# Nanobody edits against a DUF4376 domain-containing protein

The nanobody covers a largely acidic surface of the DUF4376 domain-containing protein, made of several strands with neighboring loops and helices. Aromatic and aliphatic side chains lie among the charges.

Target sequence: MSEALLPPEILAKADVRHDEYAWRIGDLPEVIEAARARGLRNIGGQLQIRTEDAIGECDWVQIDACQLIPPMLPWEAQVEMAANVALQDLQLLKAEFDFAREIKEAFPEPVERLIAAGGKIEDAIWFVWYADTQADA

Starting nanobody: EVQLVESGGGVVQPGRSLRLSCAASGFNFYKRRMHWVRQAPGKGLEWIGNIRFSDYTKYNPSLKSLVTISRDDSTNTLYLQMNSLRAEDTAIYYCAREIFFEKGGGGFKYWGKGTLVTVSS

Modelled complex:
Amino acid sequence: MSEALLPPEILAKADVRHDEYAWRIGDLPEVIEAARARGLRNIGGQLQIRTEDAIGECDWVQIDACQLIPPMLPWEAQVEMAANVALQDLQLLKAEFDFAREIKEAFPEPVERLIAAGGKIEDAIWFVWYADTQADA
Amino acid sequence: EVQLVESGGGVVQPGRSLRLSCAASGFNFYKRRMHWVRQAPGKGLEWIGNIRFSDYTKYNPSLKSLVTISRDDSTNTLYLQMNSLRAEDTAIYYCAREIFFEKGGGGFKYWGKGTLVTVSS
Repeated sequence: MSEALLPPEILAKADVRHDEYAWRIGDLPEVIEAARARGLRNIGGQLQIRTEDAIGECDWVQIDACQLIPPMLPWEAQVEMAANVALQDLQLLKAEFDFAREIKEAFPEPVERLIAAGGKIEDAIWFVWYADTQADA
Repeated sequence: EVQLVESGGGVVQPGRSLRLSCAASGFNFYKRRMHWVRQAPGKGLEWIGNIRFSDYTKYNPSLKSLVTISRDDSTNTLYLQMNSLRAEDTAIYYCAREIFFEKGGGGFKYWGKGTLVTVSS
């Protein structure tokens, strides 16, 4: 929804399927900062496998940047806190999980097809991400 | 063990409303991404929508004006409110977790036994 308000250079890096925007893990800090700079509140996201022929949810690998943010805070404070939580939780998540392993264990057949077609598992690692405006909150 | 149990189905007249419930157990329900899907007689699965953390919802565009998904994390319950029901809304309704789509088809890792809704004069 509000992800379409992100800068064009950020949107150019997204994989968009079924109106859900996903980025490479390494691009997420830039996405989070771009949302902050535009006054968007980072909500969070989850790990997905995305290949040419499959999309699968890894919802046990997720970030909820808004869970502990008091809703009575001014919007600008919520935007700042959500971005800080999102960046911190991303680092913790990367330390906790081997994303390639999680995807391979959960979705072995799509991974096997990707590798058989000459691809790499890293190409299938995506993180869907959500942000909102005050009007939408 | 993950359990999803739908309830609230039955026979209703066209134009009426109905609220379905899904009782969840065996996992941490708090803010988990949950889906509603349905299957009409002789048809494939149709995704209705989902609800995510921060209660953010997304709906199938063809059903968006007719349905509302909500949740109560204190009772581990997912809800589907359906309004202005039509005969074509007759289906088995399922709550589900962990969507997976492949080319030519899709499904869910965990889903309930379903609850039947029949819209009939």

Every complex described here is a computed model, and every binding outcome is a prediction drawn from those models rather than a measurement. Numbering runs sequentially along each chain, without an antibody scheme.

At the start, the binder's CDR1 meets target Glu20, Glu57 and Asp59, while CDR2 lies over target Ile43, Asp64 and Tyr130. CDR3 pairs its backbone with that of target Asp53, Ile55 and Glu57. Each round edits the binder and is judged against the best design so far.

## Round 1: arginine in place of Tyr30, tryptophan in place of Arg52

Tyr30 in CDR1 only grazes target Gln67, and Arg52 in CDR2 rests on target Tyr130. Together the edits bring a large predicted gain, and both are carried forward.

Trp52 spreads across target Gly44, Gly45, Gln46 and Tyr130, while Arg30 remains peripheral. Binder Lys31, Arg32 and Asn50 also gain hydrogen bonds. A broad ring plausibly suits the surface left open by the glycines, though this round does not separate the edits.

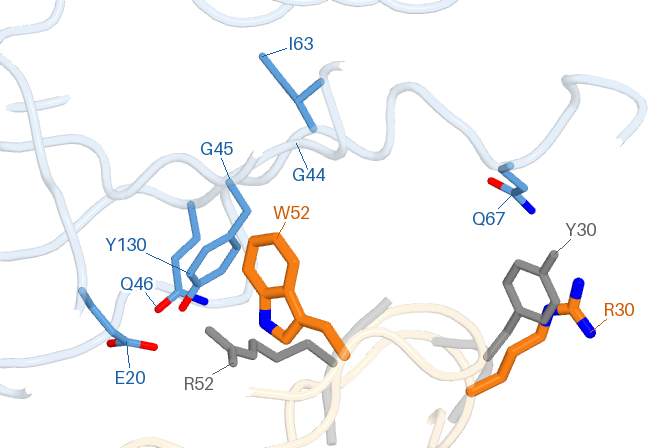
Arginine in place of Tyr30 and tryptophan in place of Arg52 near target Gly45, Gln67 and Tyr130, with old side chains gray, new ones orange and target residues blue. Throughout, dashed lines are the polar contacts of just the one model drawn; the discussion ignores those that don't recur across predictions.

## Round 2: arginine in place of Phe53, histidine in place of Glu98

Phe53 in CDR2 lies against target Asp64. Glu98 in CDR3 touches target Trp60 and the similarly charged Asp59. The pair is predicted to impair binding and is dropped.

Arg53 forms a salt bridge with target Asp64, and His98 reaches target Glu57, Trp60 and Phe107. However, binder Arg33 loses its bridge to target Glu20 and binder Trp52 shifts, which may outweigh the better charge match.

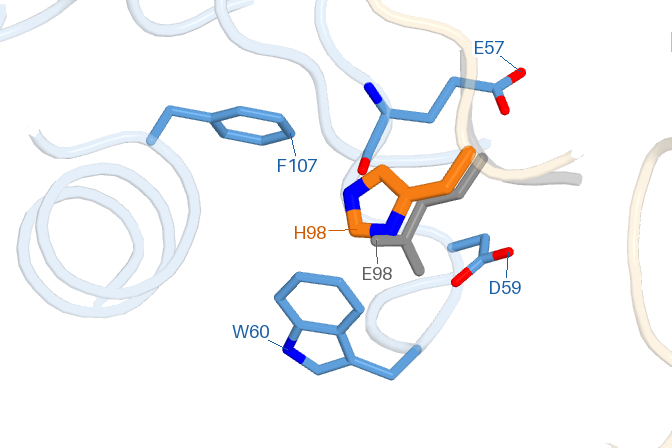
Histidine in place of Glu98, with target Glu57, Asp59, Trp60 and Phe107.

## Round 3: serine in place of Trp52

Trp52 covers target Gly44 through Gln46, along with Tyr130. The serine variant is expected to be a weaker binder, so tryptophan stays. Ser52 scarcely reaches target Tyr130, suggesting that the ring's coverage matters.

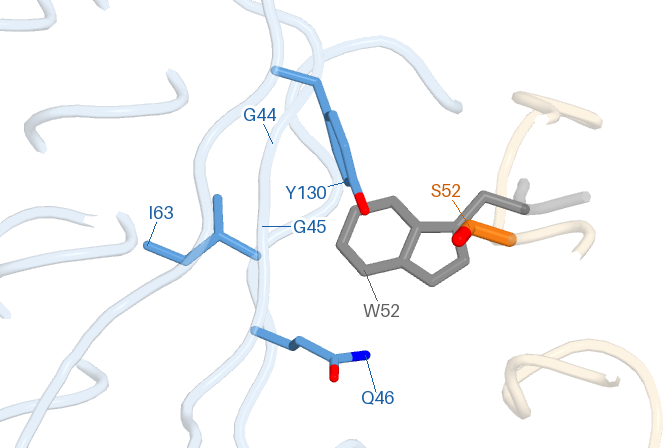
Serine in place of Trp52, with target Gly44, Gly45, Gln46 and Tyr130.

## Round 4: arginine in place of Tyr56, glycine in place of Lys103

Tyr56 in CDR2 hydrogen-bonds to target Glu3 and touches target Ile43 and Tyr130. Lys103 in CDR3 rests on target Asp53 and pairs with its backbone. Predicted binding is about the same, and neither edit is kept.

Arg56 bridges to target Asp132 but approaches the target's positive Arg41. Gly103 retains only the backbone bond. Gains and losses may cancel.

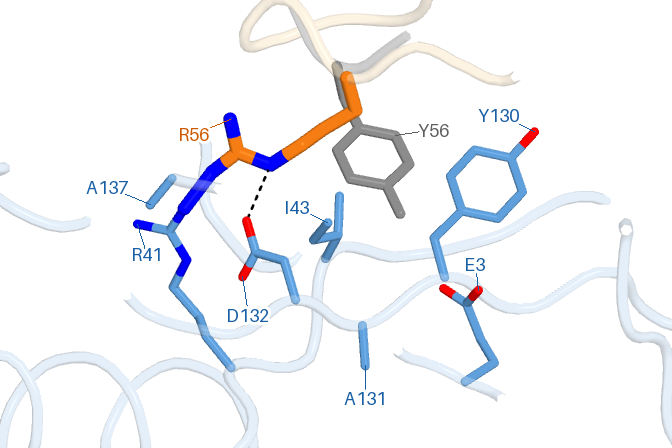
Arginine in place of Tyr56, with target Arg41, Ile43 and Asp132.

## Round 5: arginine in place of Phe53, leucine in place of Lys103

Binder Phe53 touches target Asp64, and binder Lys103 touches target Asp53. These edits are expected to reduce affinity and are set aside.

Leu103 preserves the lysine's contacts, and Arg53 adds a salt bridge to target Asp64. The cost may lie nearby, where binder Lys31 and Arg32 lose hydrogen bonds.

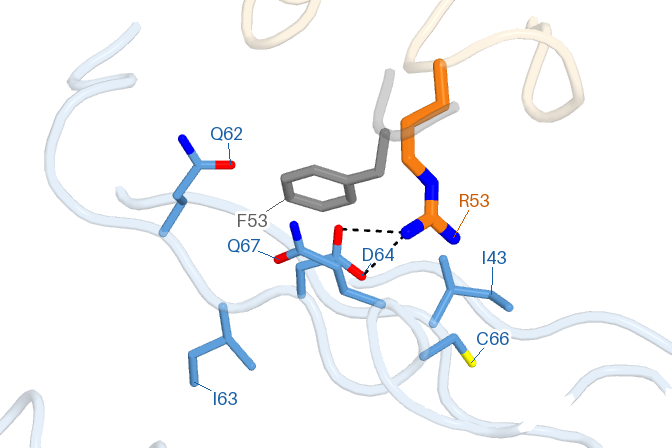
Arginine in place of Phe53, with target Gln62 and Asp64.

## Round 6: asparagine in place of Ile99

Ile99 in CDR3 uses its backbone to hydrogen-bond with target Glu57. The result is a predicted loss, and isoleucine remains.

Asn99 keeps that bonding and adds contact with the same glutamate, so the contacts do not explain the loss. Asparagine's lower preference for extended strands may contribute.

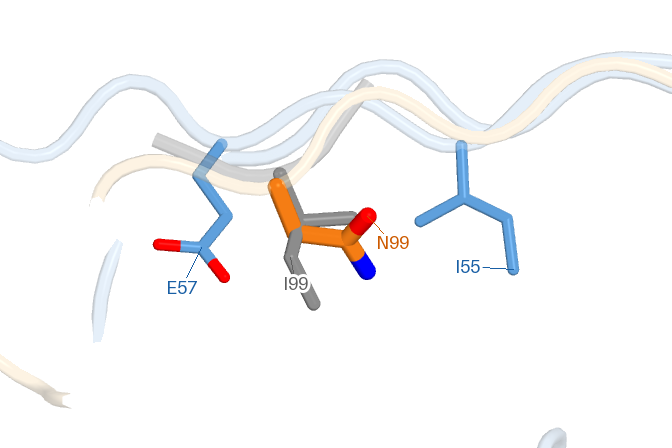
Asparagine in place of Ile99, with target Ile55 and Glu57.

## Round 7: tryptophan in place of Phe100, histidine in place of Glu102

In CDR3, Phe100 nestles against target Ala54, Phe107 and Pro110, while Glu102 forms a salt bridge with target Arg113. A weaker binder is expected, and both edits are discarded.

Trp100 holds only target Phe107, and His102 trades the bridge for contact with target Ala54. Either change could be responsible.

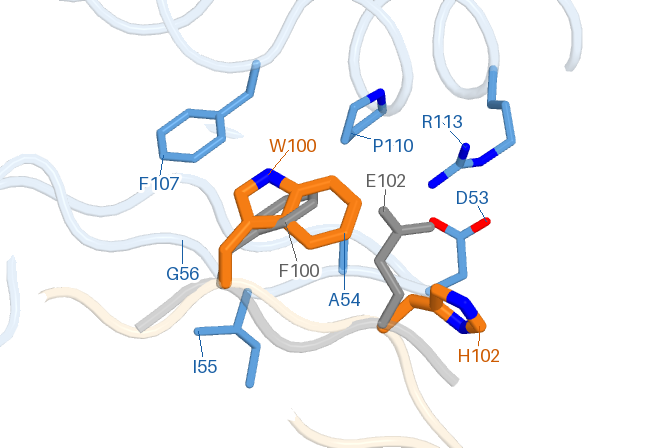
Tryptophan in place of Phe100 and histidine in place of Glu102, with target Phe107, Pro110 and Arg113.

## Round 8: histidine in place of Phe53

The phenylalanine ring leans on target Asp64. Histidine is predicted to impair binding and is not adopted.

His53 adds a hydrogen bond to that aspartate, but binder Lys31 and Arg32 lose theirs, and binder Trp52 leaves target Gln46. A polar contact here may unsettle its neighbors.

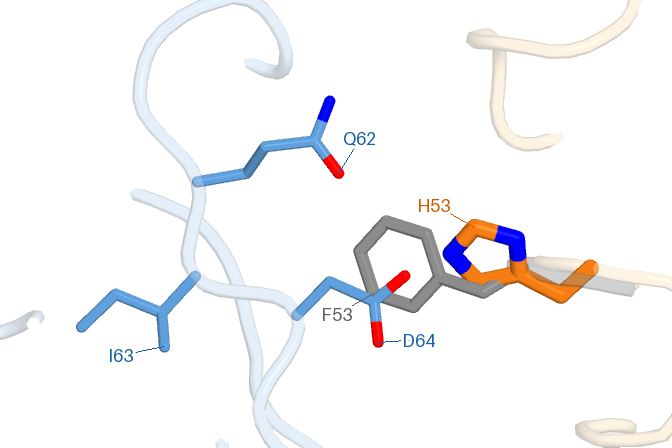
Histidine in place of Phe53, with target Gln62, Ile63 and Asp64.

## Round 9: tryptophan in place of Ile99, aspartate in place of Phe100

Ile99 pairs with target Glu57, and Phe100 covers target Ala54, Phe107 and Pro110. The combination gives a predicted loss and is dropped.

Trp99 reaches target His18 and Ile55, but Asp100 finds no stable partner. CDR3 loses its backbone pairing and its bridge to target Arg113, a likely cause that cannot be assigned to either edit alone.

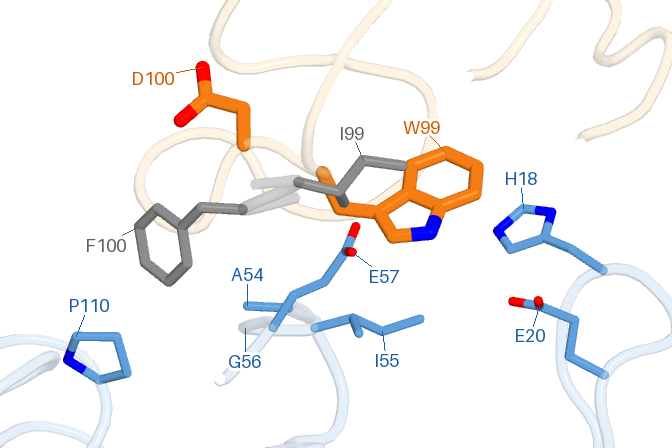
Tryptophan in place of Ile99 and aspartate in place of Phe100, with target His18, Ile55 and Glu57.

## Round 10: valine in place of Ile99, asparagine in place of Phe100

Ile99 again starts beside target Glu57, and Phe100 on the nonpolar patch around target Phe107. The edits are expected to reduce affinity, so neither is retained.

Val99 preserves the backbone pairing and touches target Ile55, whereas Asn100 merely brushes the surface. Losing the aromatic ring is a plausible cause.

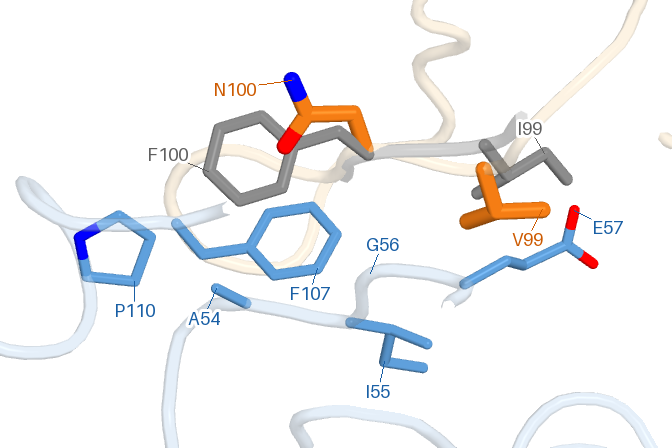
Valine in place of Ile99 and asparagine in place of Phe100, with target Ile55, Glu57 and Phe107.

## Round 11: glycine in place of Glu98, leucine in place of Phe100

Glu98 sits against target Asp59 and Trp60, and Phe100 against target Ala54, Phe107 and Pro110. Expected affinity is essentially unchanged, and the best design so far stands.

The Gly98 backbone bonds to target Glu57, while Leu100 keeps only target Phe107. Relief of charge repulsion may offset the reduced packing.

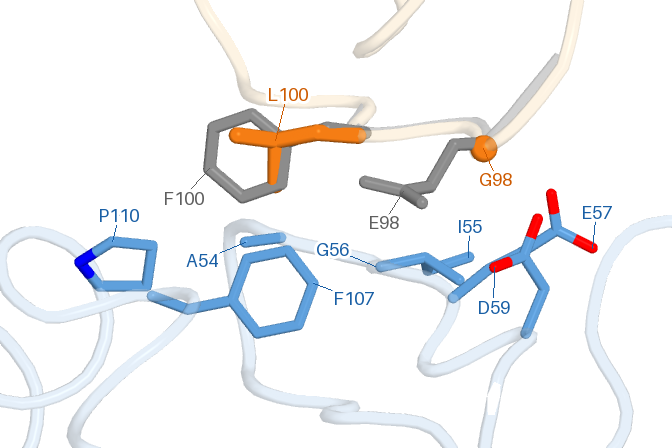
Glycine in place of Glu98 and leucine in place of Phe100, with target Glu57, Asp59 and Phe107.

## Round 12: leucine in place of Phe53

Phe53 contacts target Asp64. Leucine makes little predicted difference and is not carried forward. It touches the same aspartate, suggesting that a nonpolar side chain can serve here without a ring.

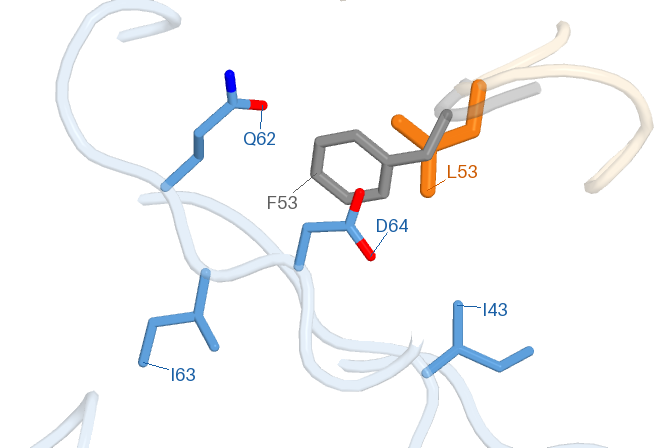
Leucine in place of Phe53, with target Ile43 and Asp64.

## Round 13: arginine in place of Phe53

This time Phe53, beside target Asp64, changes to arginine with no accompanying edit. The change is predicted to impair binding, so phenylalanine stays.

Arg53 makes the salt bridge, but binder Arg32 and Tyr56 lose hydrogen bonds. As with histidine, the new polar contact seems to come at the expense of others.

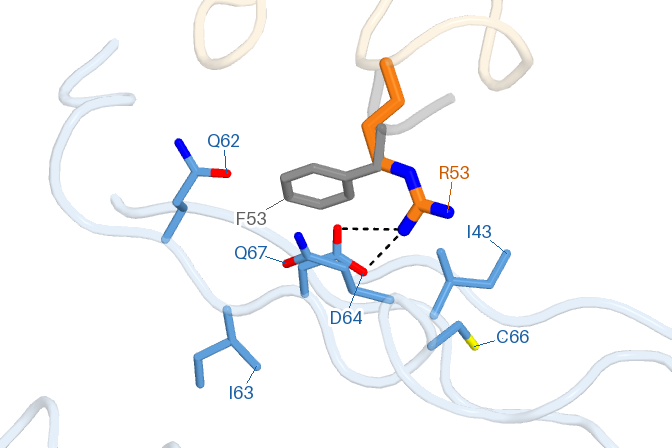
Arginine in place of Phe53, with target Ile43, Gln62 and Asp64.

## Round 14: aspartate in place of Lys31, isoleucine in place of Lys58

The backbone of Lys31 in CDR1 bonds to target Gln62. Lys58 in CDR2 bridges to target Glu3 and touches target Met1 and Tyr130. This variant is expected to be a weaker binder and is set aside.

Asp31 keeps the backbone bond, but Ile58 holds only target Tyr130. Both edits make the binder more negative, which probably suits this acidic surface poorly.

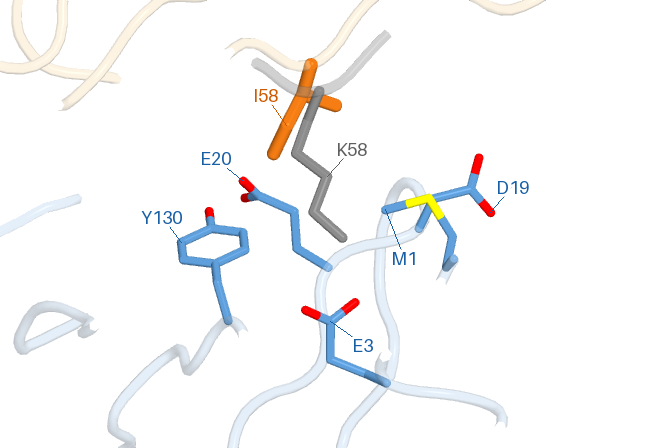
Isoleucine in place of Lys58, with target Met1, Glu3 and Tyr130.

## Round 15: lysine in place of Arg33, leucine in place of Ile99

Arg33 in CDR1 bridges to target Glu20 and Glu57 and hydrogen-bonds to target Gln46 and Tyr130. Ile99 pairs with target Glu57. The edits are predicted to improve binding, and both enter the best design so far.

Lys33 preserves the arginine's polar contacts. Leu99 keeps the backbone pairing and settles against target Ile55 and Glu57. A closer fit may explain the gain, although neither edit is tested alone.

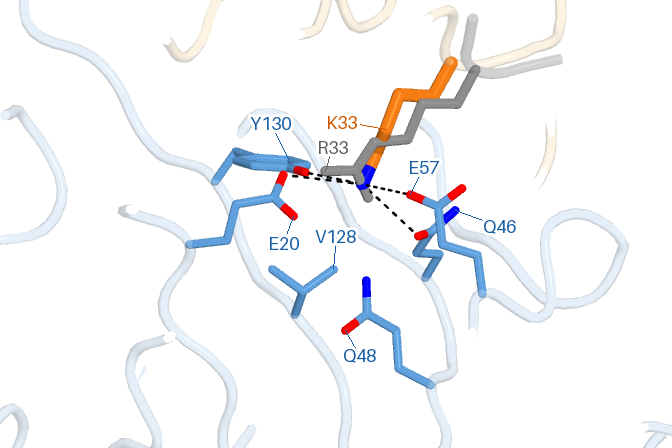
Lysine in place of Arg33, with target Glu20, Gln46, Glu57 and Tyr130.

## Round 16: leucine in place of Phe100

Phe100 now rests on target Phe107 and Pro110. Leucine brings a predicted loss and is not kept.

Leu100 leaves that patch and only skims target Ile55. This supports a role for the ring and suggests that Gly98 compensates in round 11, though the surrounding sequence also differs.

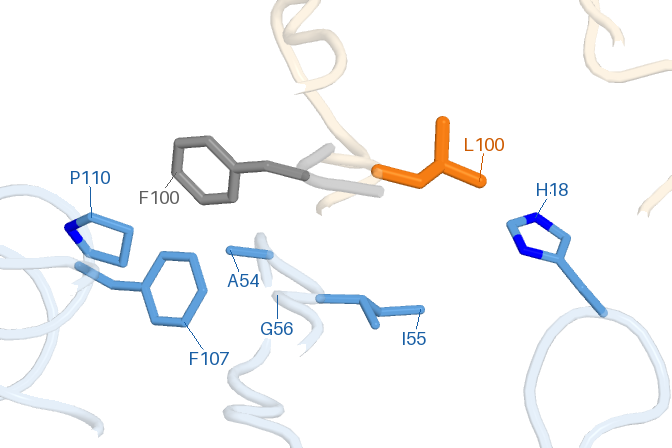
Leucine in place of Phe100, with target Ile55, Phe107 and Pro110.

## Round 17: arginine in place of Tyr56

Tyr56 now touches target Ile43, Tyr130, Ala131 and Asp132, with hydrogen bonds to target Glu3 and Ala131. Arginine is expected to enhance affinity and is carried forward.

Arg56 retains only target Ile43 and Tyr130, so direct contacts do not explain the gain. Added positive charge may help at longer range. That would fit round 4, where removing binder Lys103 cancels the added charge.

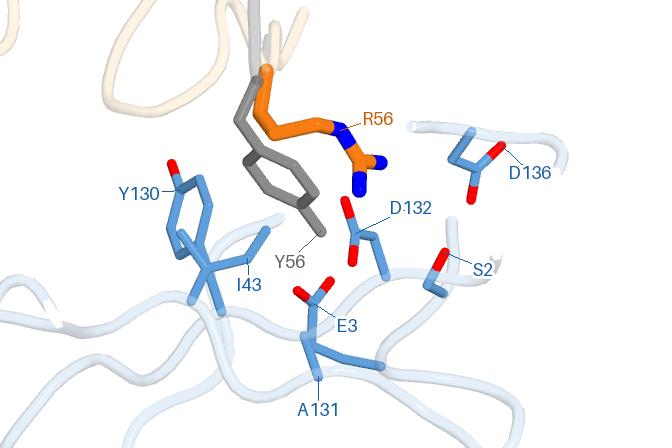
Arginine in place of Tyr56, with target Glu3, Ile43, Tyr130 and Asp132.

## The design with Arg30, Lys33, Trp52, Arg56 and Leu99

The best design overall combines the edits of rounds 1, 15 and 17. It is expected to be a far stronger binder than the start, and its interface is modeled with confidence.

Final nanobody: EVQLVESGGGVVQPGRSLRLSCAASGFNFRKRKMHWVRQAPGKGLEWIGNIWFSDRTKYNPSLKSLVTISRDDSTNTLYLQMNSLRAEDTAIYYCARELFFEKGGGGFKYWGKGTLVTVSS

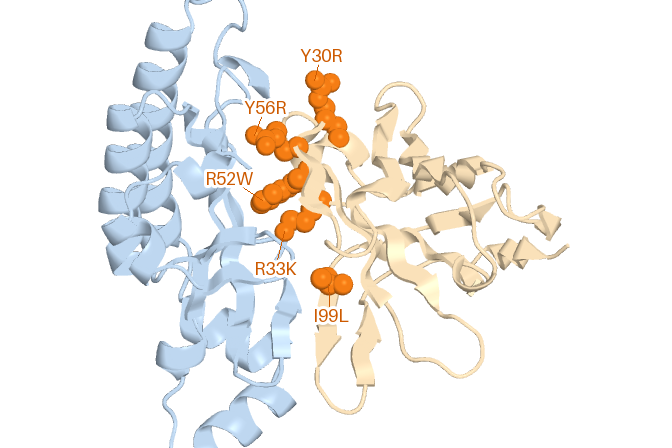
The whole final complex, with the target pale blue, the binder pale orange and side chains that differ from the start as orange spheres.

## What this target wants from a binder

The predictions favor a CDR3 whose backbone pairs with target Asp53, Ile55 and Glu57. Along that loop they favor an aliphatic residue such as leucine at position 99 and phenylalanine at 100, against target Phe107 and Pro110. In CDR2 they favor tryptophan at 52, nonpolar phenylalanine or leucine at 53, and arginine at 56.

Charge matching completes the modeled interface. Binder Lys33 meets target Glu20 and Glu57, binder Arg32 and Arg97 meet target Asp59, binder Lys58 meets target Glu3, and binder Glu102 meets target Arg113.

The predictions argue against serine at binder position 52, asparagine at 99, replacing Phe100, and stripping positive charge from 31 and 58 together. They also disfavor arginine or histidine at 53, even though each makes a polar contact with target Asp64.